# Antibody substitutions at the surface of a biotin carboxyl carrier protein

The target was the biotin carboxyl carrier subunit of acetyl-CoA carboxylase from Bacteroidota, possibly a single domain of it. The binder was an antibody Fv, with its heavy chain (HC) and light chain (LC) each numbered sequentially.

Target sequence: MAENTIYKPLIVHSAVYKTEYTRKYENRIKWEKPDENKILSFIPGTIIGIQAKEGQKLKEGDVILILEAMKMHNKVQMPFDGKVVKIYVTKGEKIPKMHLMLEVERI

Starting antibody: VH: QVQLVESGGGLVKPGGSLRLSCAASGFTFSDYKMNWVRQAPGKGLEWVGRIRPKRDGGTTDHAAPVKGRFAISRDDSENTLYLQMNSLKTEDTAVYYCTTEGGPPGYSYIRIFGVWGQGTMVTVSS VL: DIQMTQSPSSLSASVGDRVTITCRAGQSVGFIVNWYQQKPGKAPKLLIYATLFLQSGVPSRFSGSGSGTDFTLTISSLQREDFATYYCQQAYRGFSFGGGTKVEIK

Predicted starting complex, target first:
Amino acid sequence: MAENTIYKPLIVHSAVYKTEYTRKYENRIKWEKPDENKILSFIPGTIIGIQAKEGQKLKEGDVILILEAMKMHNKVQMPFDGKVVKIYVTKGEKIPKMHLMLEVERI
Amino acid sequence: QVQLVESGGGLVKPGGSLRLSCAASGFTFSDYKMNWVRQAPGKGLEWVGRIRPKRDGGTTDHAAPVKGRFAISRDDSENTLYLQMNSLKTEDTAVYYCTTEGGPPGYSYIRIFGVWGQGTMVTVSS
Amino acid sequence: DIQMTQSPSSLSASVGDRVTITCRAGQSVGFIVNWYQQKPGKAPKLLIYATLFLQSGVPSRFSGSGSGTDFTLTISSLQREDFATYYCQQAYRGFSFGGGTKVEIK
């Protein structure tokens, strides 16, 4: 993936936030491959439903979970055909921005 | 420097065929879902179709008006996206843009058209 | 396809005006609505993604919001460089664009 340029707008925000990361990630490698298998929250919110189960095969576009923010239900969808490897959140949980919600892998 | 450059546009008669190319540079083309979007003169944007990376099966989707007439393909060794247009109609007259599709790492479920070419004009006229 | 009904189709405004453009989805699309800006003779460029988030380099006078199936792009104080056509796009199921809103100098 050409994450550096296509993701520049979000990465630029993340890069500005990167100095705020330094305290949390003191021993970080100076370069880091993006991990498309990790699914992060893009906004703080509440998990109001989890449609997927660990081990389940899903197609691109299938709803994995529902994240409620600002009274809107965001249906987080599978980004590619694959399998749910691990779910780190539970229904009712309040989570911050950039929180690891689950891991997936391509079949 | 990320760039998409379309080519192959021109004047063609109804019923004819034309193949558009989109040359990509500055990113790992083979990792990206790619799209075609068109815009008739003085009109809005219309999605034409998409192609997935080969690692995701290389499958395509097309908008109803072009299904069966247009075919999207990619050559990852040449970093090039193609649109084969057959049985062209006057309503296919438009500027054709190629775009990338995706979100940043961890947020790839947020689908955005982040990089656009400048477009190539296709005119279908007698 | 999920229809995106955008209004108004055009508007005239002066520098400094607050401008509001709306887009209604024919069914729920969650936060998966993007906004693009297009100037004459140019390709569209991404302005706002996922209803709320500004693309890098986009001035803070631009903002987005959504409620149910209704989505709004707001320019809090219109600048000369903001005269353009704006398109909403749903990207939840397939892709479809609103009809566009041309913002013109009064």

The site comprised target residues Ile39 to Ile43, the stretch from Ala69 to Pro79, and nearby charges including Glu36, Glu60 and Arg106. Residues labelled HC or LC belong to the antibody, and all others to the target. All structures were computed, and binding changes reflect a model's scoring of each interface rather than measurements.

## The light-chain contacts

In the first mutant, LC Ile32Lys replaced a side chain that only grazed Asn74. The substitution was predicted to strengthen binding and became the running best. The lysine hydrogen-bonded to Asn74 and the Lys75 backbone and lay against Gln77, although the pose shifted and LC Phe31 lost its backbone bond to Asn74. A long, polar donor probably suited this polar strand better than a short hydrophobe.

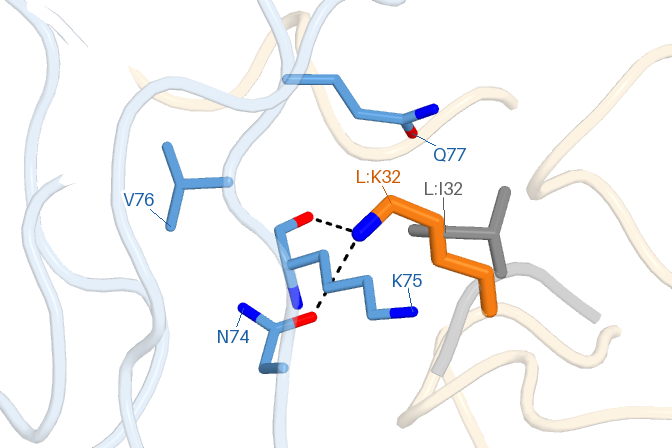
LC Ile32Lys beside target Asn74 to Gln77, with the old side chain gray, the new one orange and target residues blue. In every panel, a dashed line is a polar contact in that particular model; the description keeps to bonds found in a majority of the models.

HC Gly114Phe/LC Phe53Ile combined a position without stable target contact and a ring that rested on Phe42. The pair was far inferior by the score and was dropped. HC Phe114 made no lasting contact, and LC Ile53 scarcely reached Phe42. Loss of aromatic packing was a plausible cause, but the added bulk at HC 114 could also have contributed.

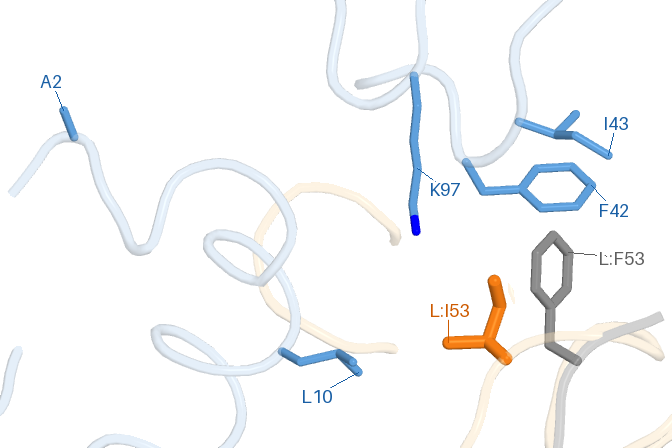
LC Phe53Ile with target residues including Phe42 and Ile43.

## The Glu60 patch and the third heavy-chain loop

HC Arg52Asn altered one of the residues forming salt bridges with Glu60. It was expected to reduce affinity sharply and was not kept. Asparagine still hydrogen-bonded to Glu60, suggesting that a neutral donor could not replace a positive charge beside this carboxylate.

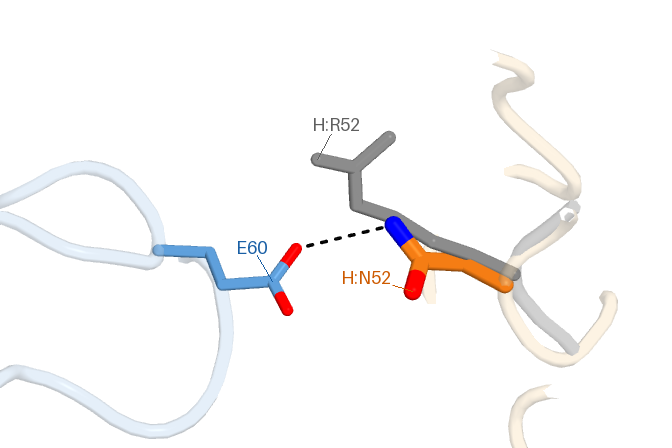
HC Arg52Asn with target Glu60.

HC Arg52Lys/HC Gly106Thr changed the same arginine along with a glycine that made a backbone-to-backbone hydrogen bond to Leu40. This mutant was predicted to be neutral, so the running best stood. Lysine preserved the Glu60 salt bridge, consistent with charge being what mattered there. The threonine lost the Leu40 bond and merely brushed Pro34, while new contacts elsewhere in the shifted pose may have compensated.

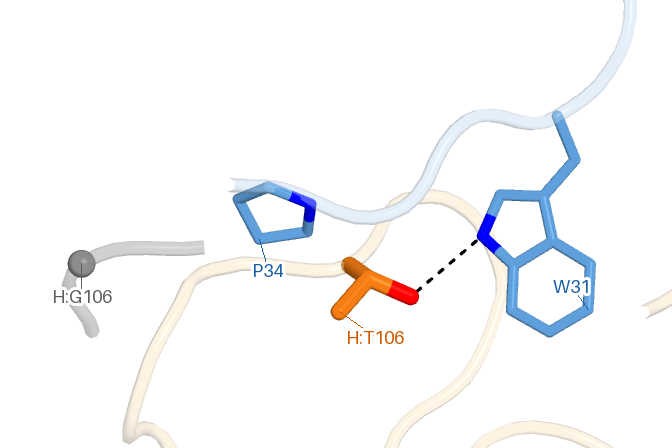
HC Gly106Thr near target Trp31 and Pro34, with the old binder overlaid on the new pose.

HC Gly103Ala added a methyl group at a position with no persistent target contact. It was predicted to be beneficial and was carried forward. Alanine made no steady contact either, but the pose moved: HC Ser108 engaged Glu36 and Pro79, while HC Pro104 left Tyr7 and LC Lys32 lost its two hydrogen bonds. The benefit was presumably indirect, perhaps because alanine restricted a flexible loop.

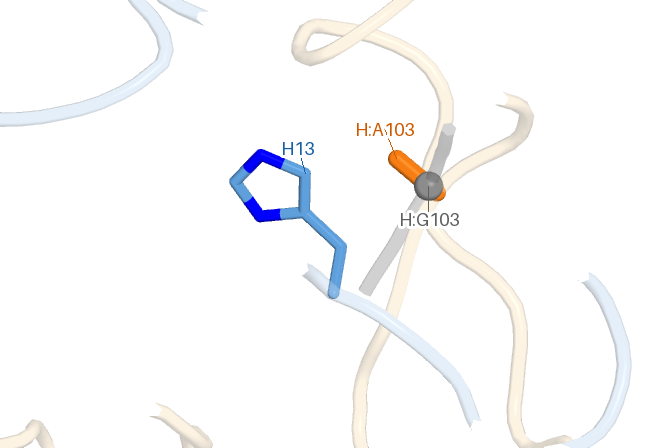
HC Gly103Ala near target His13, with the old binder overlaid on the new pose.

## The Lys75 to Gln77 strand

LC Tyr92Phe removed the hydroxyl from a residue that packed against Lys75 and Gln77 and bonded to Gln77 through its own backbone. The score was essentially unchanged, and the mutant was not adopted. Phenylalanine retained all of these contacts, so the hydroxyl appeared dispensable.

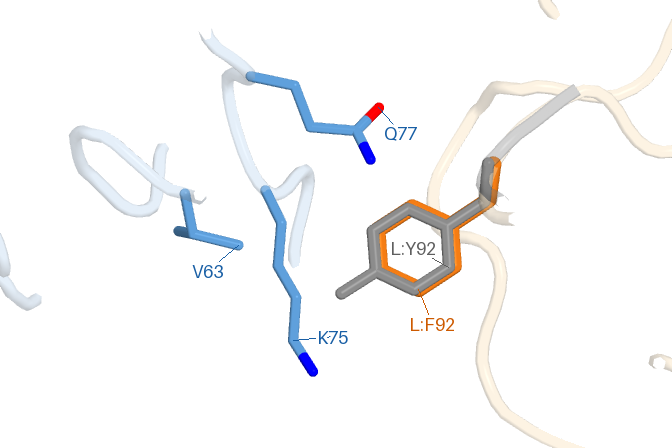
LC Tyr92Phe with target Val63, Lys75 and Gln77.

## The heavy-chain loops and their neighbours

HC Pro104Asp replaced a proline that no longer touched the target consistently. It was predicted to weaken binding and was discarded. Aspartate reached Pro9 and hydrogen-bonded to the Leu10 backbone, but HC Ser108 lost its hold on Glu36 and Pro79. Contacts near the target's N-terminus apparently did not repay this rearrangement or the loss of proline's rigidity.

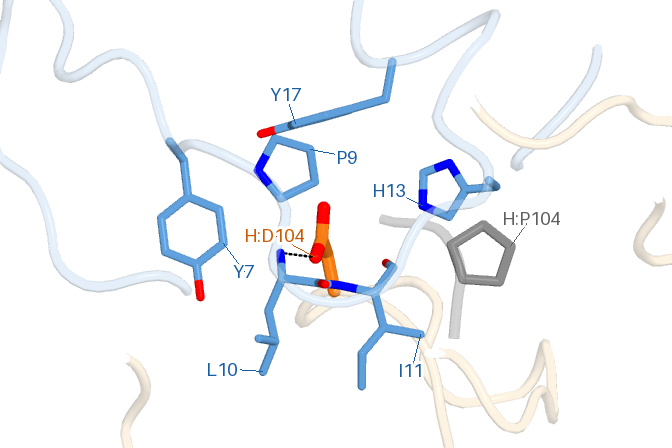
HC Pro104Asp near target Tyr7, Pro9 and Leu10, with the old binder overlaid on the new pose.

HC Gly106Met/LC Lys32Tyr changed the glycine bonded to Leu40 and the lysine lying against Gln77. The combination was predicted to be strongly deleterious and was rejected. The methionine settled against Trp31 and Lys33, the tyrosine bonded to the Gln77 backbone, and HC Tyr107 came away from Leu40 and Ser41. That displacement may have been costly, although neither substitution could be singled out. The Leu40 bond alone was an unlikely explanation, since the neutral threonine mutant had lost it too.

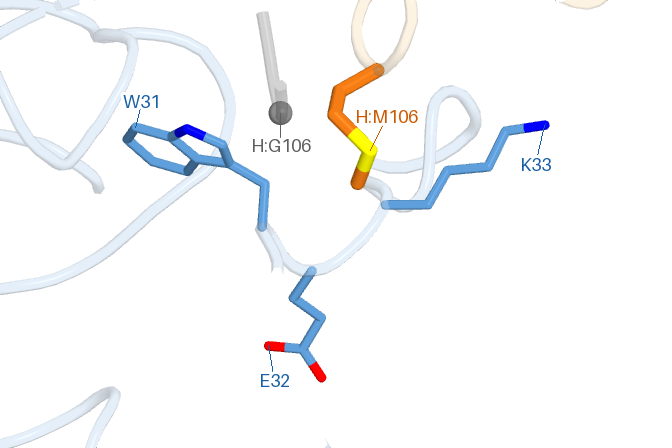
HC Gly106Met near target Trp31 to Lys33, with the old binder overlaid on the new pose.

In HC Lys33Tyr/LC Tyr49His, the original lysine formed a salt bridge with Glu60 and a hydrogen bond to the Pro79 backbone, whereas the framework tyrosine had no stable contact. A large reduction in affinity was expected, and the running best was retained. HC Tyr33 only skimmed Glu60, Pro79 and Phe80, and LC His49 remained unengaged. Removing a positive charge from Glu60 was the likelier cause, echoing HC Arg52Asn, though it was not tested alone.

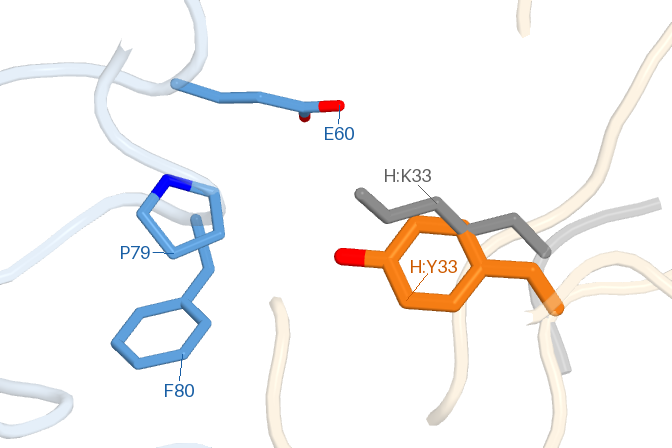
HC Lys33Tyr with target Glu60, Pro79 and Phe80.

## Around the second light-chain loop

LC Leu54Glu introduced a negative charge at a position that did not engage the target. It was predicted to be harmless but offered no gain and was set aside. Glutamate likewise found no partner, probably because it lay too far away.

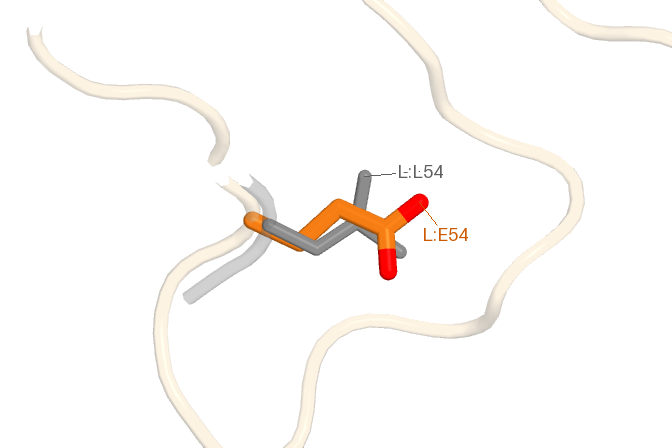
LC Leu54Glu, with no target residue close enough to draw.

LC Leu54Ala shortened the same noncontacting leucine. This too scored level with the running best, which stayed in place. Alanine made no contact, and the two mutants together suggested that size and charge mattered little here.

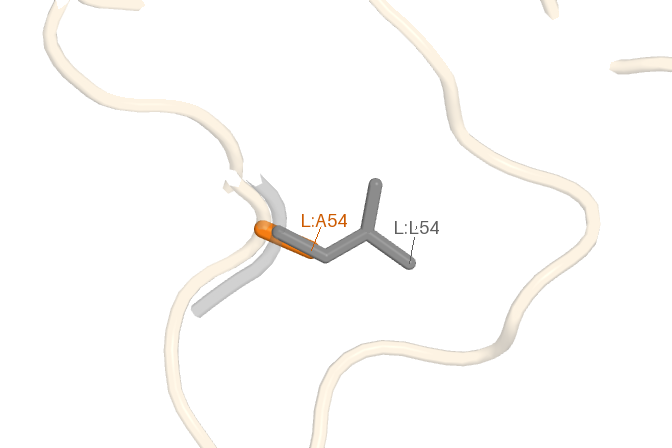
LC Leu54Ala, with no target residue within drawing range.

LC Tyr49Val exchanged the unengaged framework tyrosine for a smaller, branched residue. The predicted effect was neutral, and it was not retained. Valine formed no steady contact, though LC Lys32 regained its bond to the Lys75 backbone. The ring thus seemed unnecessary, which pointed further toward HC Lys33Tyr in the earlier pair.

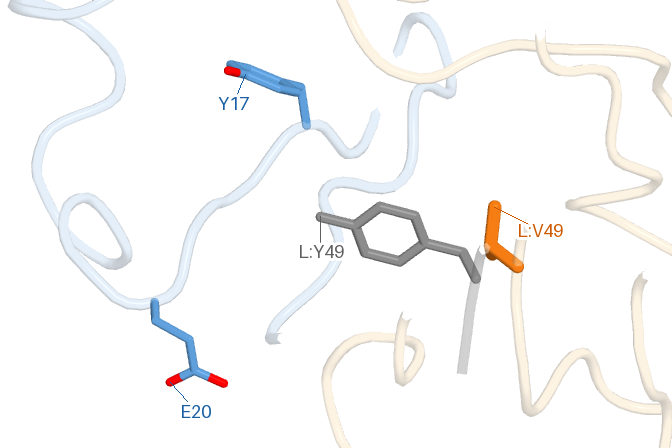
LC Tyr49Val with target Tyr17 and Glu20.

With LC Ser56Pro, the residue replaced again lacked a regular target partner. Predicted binding was about the same, leaving the running best unchanged. Proline gained no contact of its own, so this peripheral position apparently tolerated a stiffer backbone.

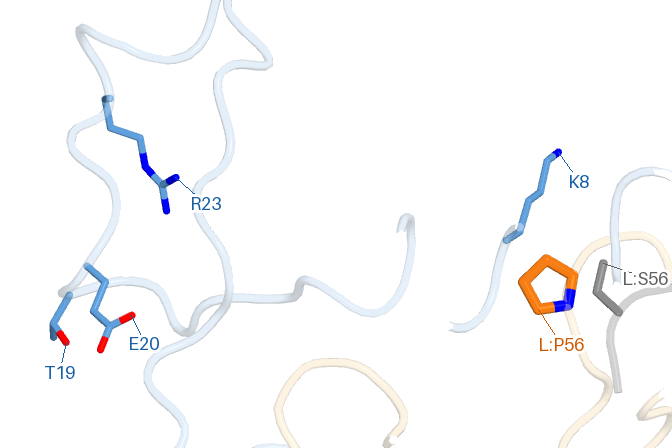
LC Ser56Pro with target Lys8, Thr19, Glu20 and Arg23.

## Loops facing Met72 to Pro79

HC Pro104Ile/LC Gly30Arg replaced the noncontacting proline and a glycine that lightly touched Met72, His73 and Asn74. The mutant was predicted to be very harmful and was abandoned. No reliable pose emerged, so contacts could not explain the result. Arginine may have crowded the strand, or the heavy-chain loop may have depended on its proline.

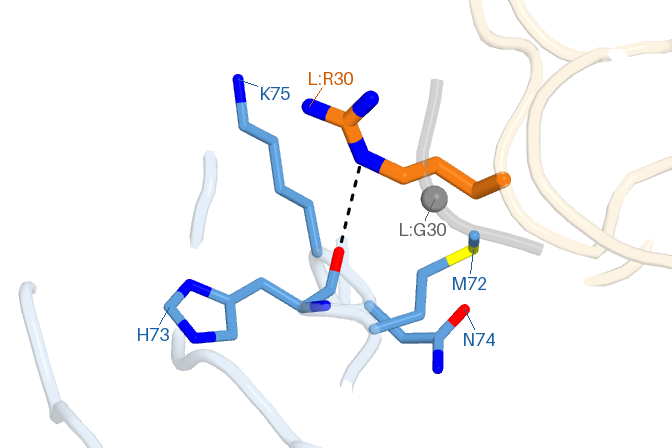
LC Gly30Arg with target Met72 to Lys75.

LC Arg93Lys exchanged basic residues where the arginine had no sustained contact. It was neither superior nor inferior by the score and was not taken forward. Lysine also stayed unengaged, as suited a conservative change outside the main contacts.

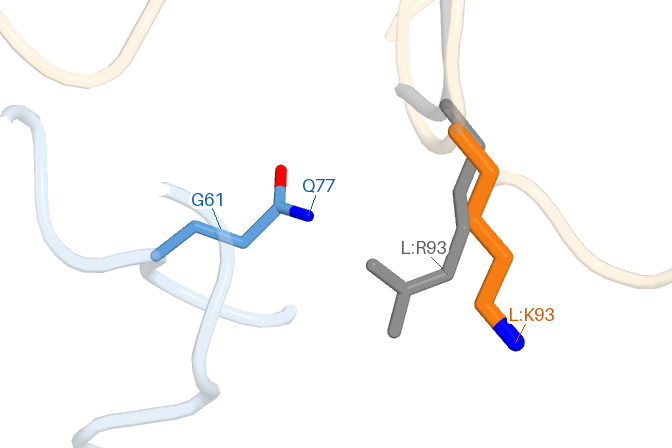
LC Arg93Lys with target Gly61 and Gln77.

In HC Ser108Pro/LC Tyr92Leu, the serine had bonded to the Glu36 backbone and touched Glu36 and Pro79, and the tyrosine had contacted Lys75 and Gln77. The pair was expected to enhance affinity and became the running best. The proline packed against Ile39 and Pro79, and HC Tyr109 gained contact with Met101. The leucine kept the Lys75 packing and the backbone bond to Gln77. A rigid, nonpolar ring plausibly suited the Ile39 and Pro79 surface, but the two contributions were not separated.

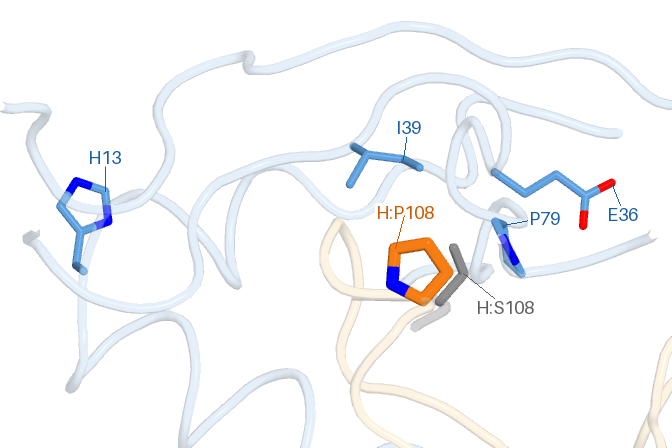
HC Ser108Pro with target His13, Glu36, Ile39 and Pro79.

## The interface as a whole

The best design overall carried HC Gly103Ala/HC Ser108Pro/LC Ile32Lys/LC Tyr92Leu. It had a confidently modelled interface and was far superior to the starting antibody by the score.

Final antibody: VH: QVQLVESGGGLVKPGGSLRLSCAASGFTFSDYKMNWVRQAPGKGLEWVGRIRPKRDGGTTDHAAPVKGRFAISRDDSENTLYLQMNSLKTEDTAVYYCTTEGAPPGYPYIRIFGVWGQGTMVTVSS VL: DIQMTQSPSSLSASVGDRVTITCRAGQSVGFKVNWYQQKPGKAPKLLIYATLFLQSGVPSRFSGSGSGTDFTLTISSLQREDFATYYCQQALRGFSFGGGTKVEIK

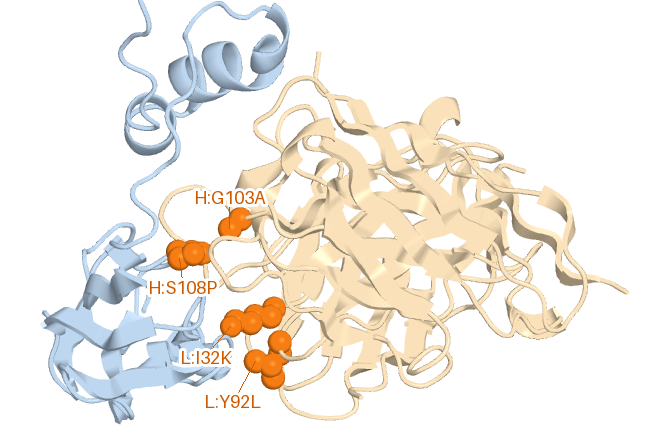
The final complex, with the target pale blue, the binder pale orange and side chains that differ from the start as orange spheres.

The predictions favored positive side chains around Glu60, supplied by HC Lys33, HC Arg50 and HC Arg52, with lysine apparently acceptable at HC 52. HC Arg55 and HC Asp56 added salt bridges to Glu36 and Arg106. Aromatic residues covered the hydrophobic patch around Phe42: HC Tyr107, HC Tyr109, LC Phe31 and LC Phe53, of which only LC Phe53 was varied. The Lys75 to Gln77 strand suited a long hydrogen-bond donor at LC 32 and either an aromatic or an aliphatic residue at LC 92. In the third heavy-chain loop, the favored design had alanine at HC 103 and proline at HC 104 and HC 108.

The predictions argued against removing positive charge near Glu60 or replacing HC Pro104. With less certainty, because they arose in pairs, they also disfavored losing the LC 53 ring and adding long side chains at HC 106 or LC 30. Single substitutions at the peripheral positions LC 49, 54, 56 and 93 offered no predicted gain.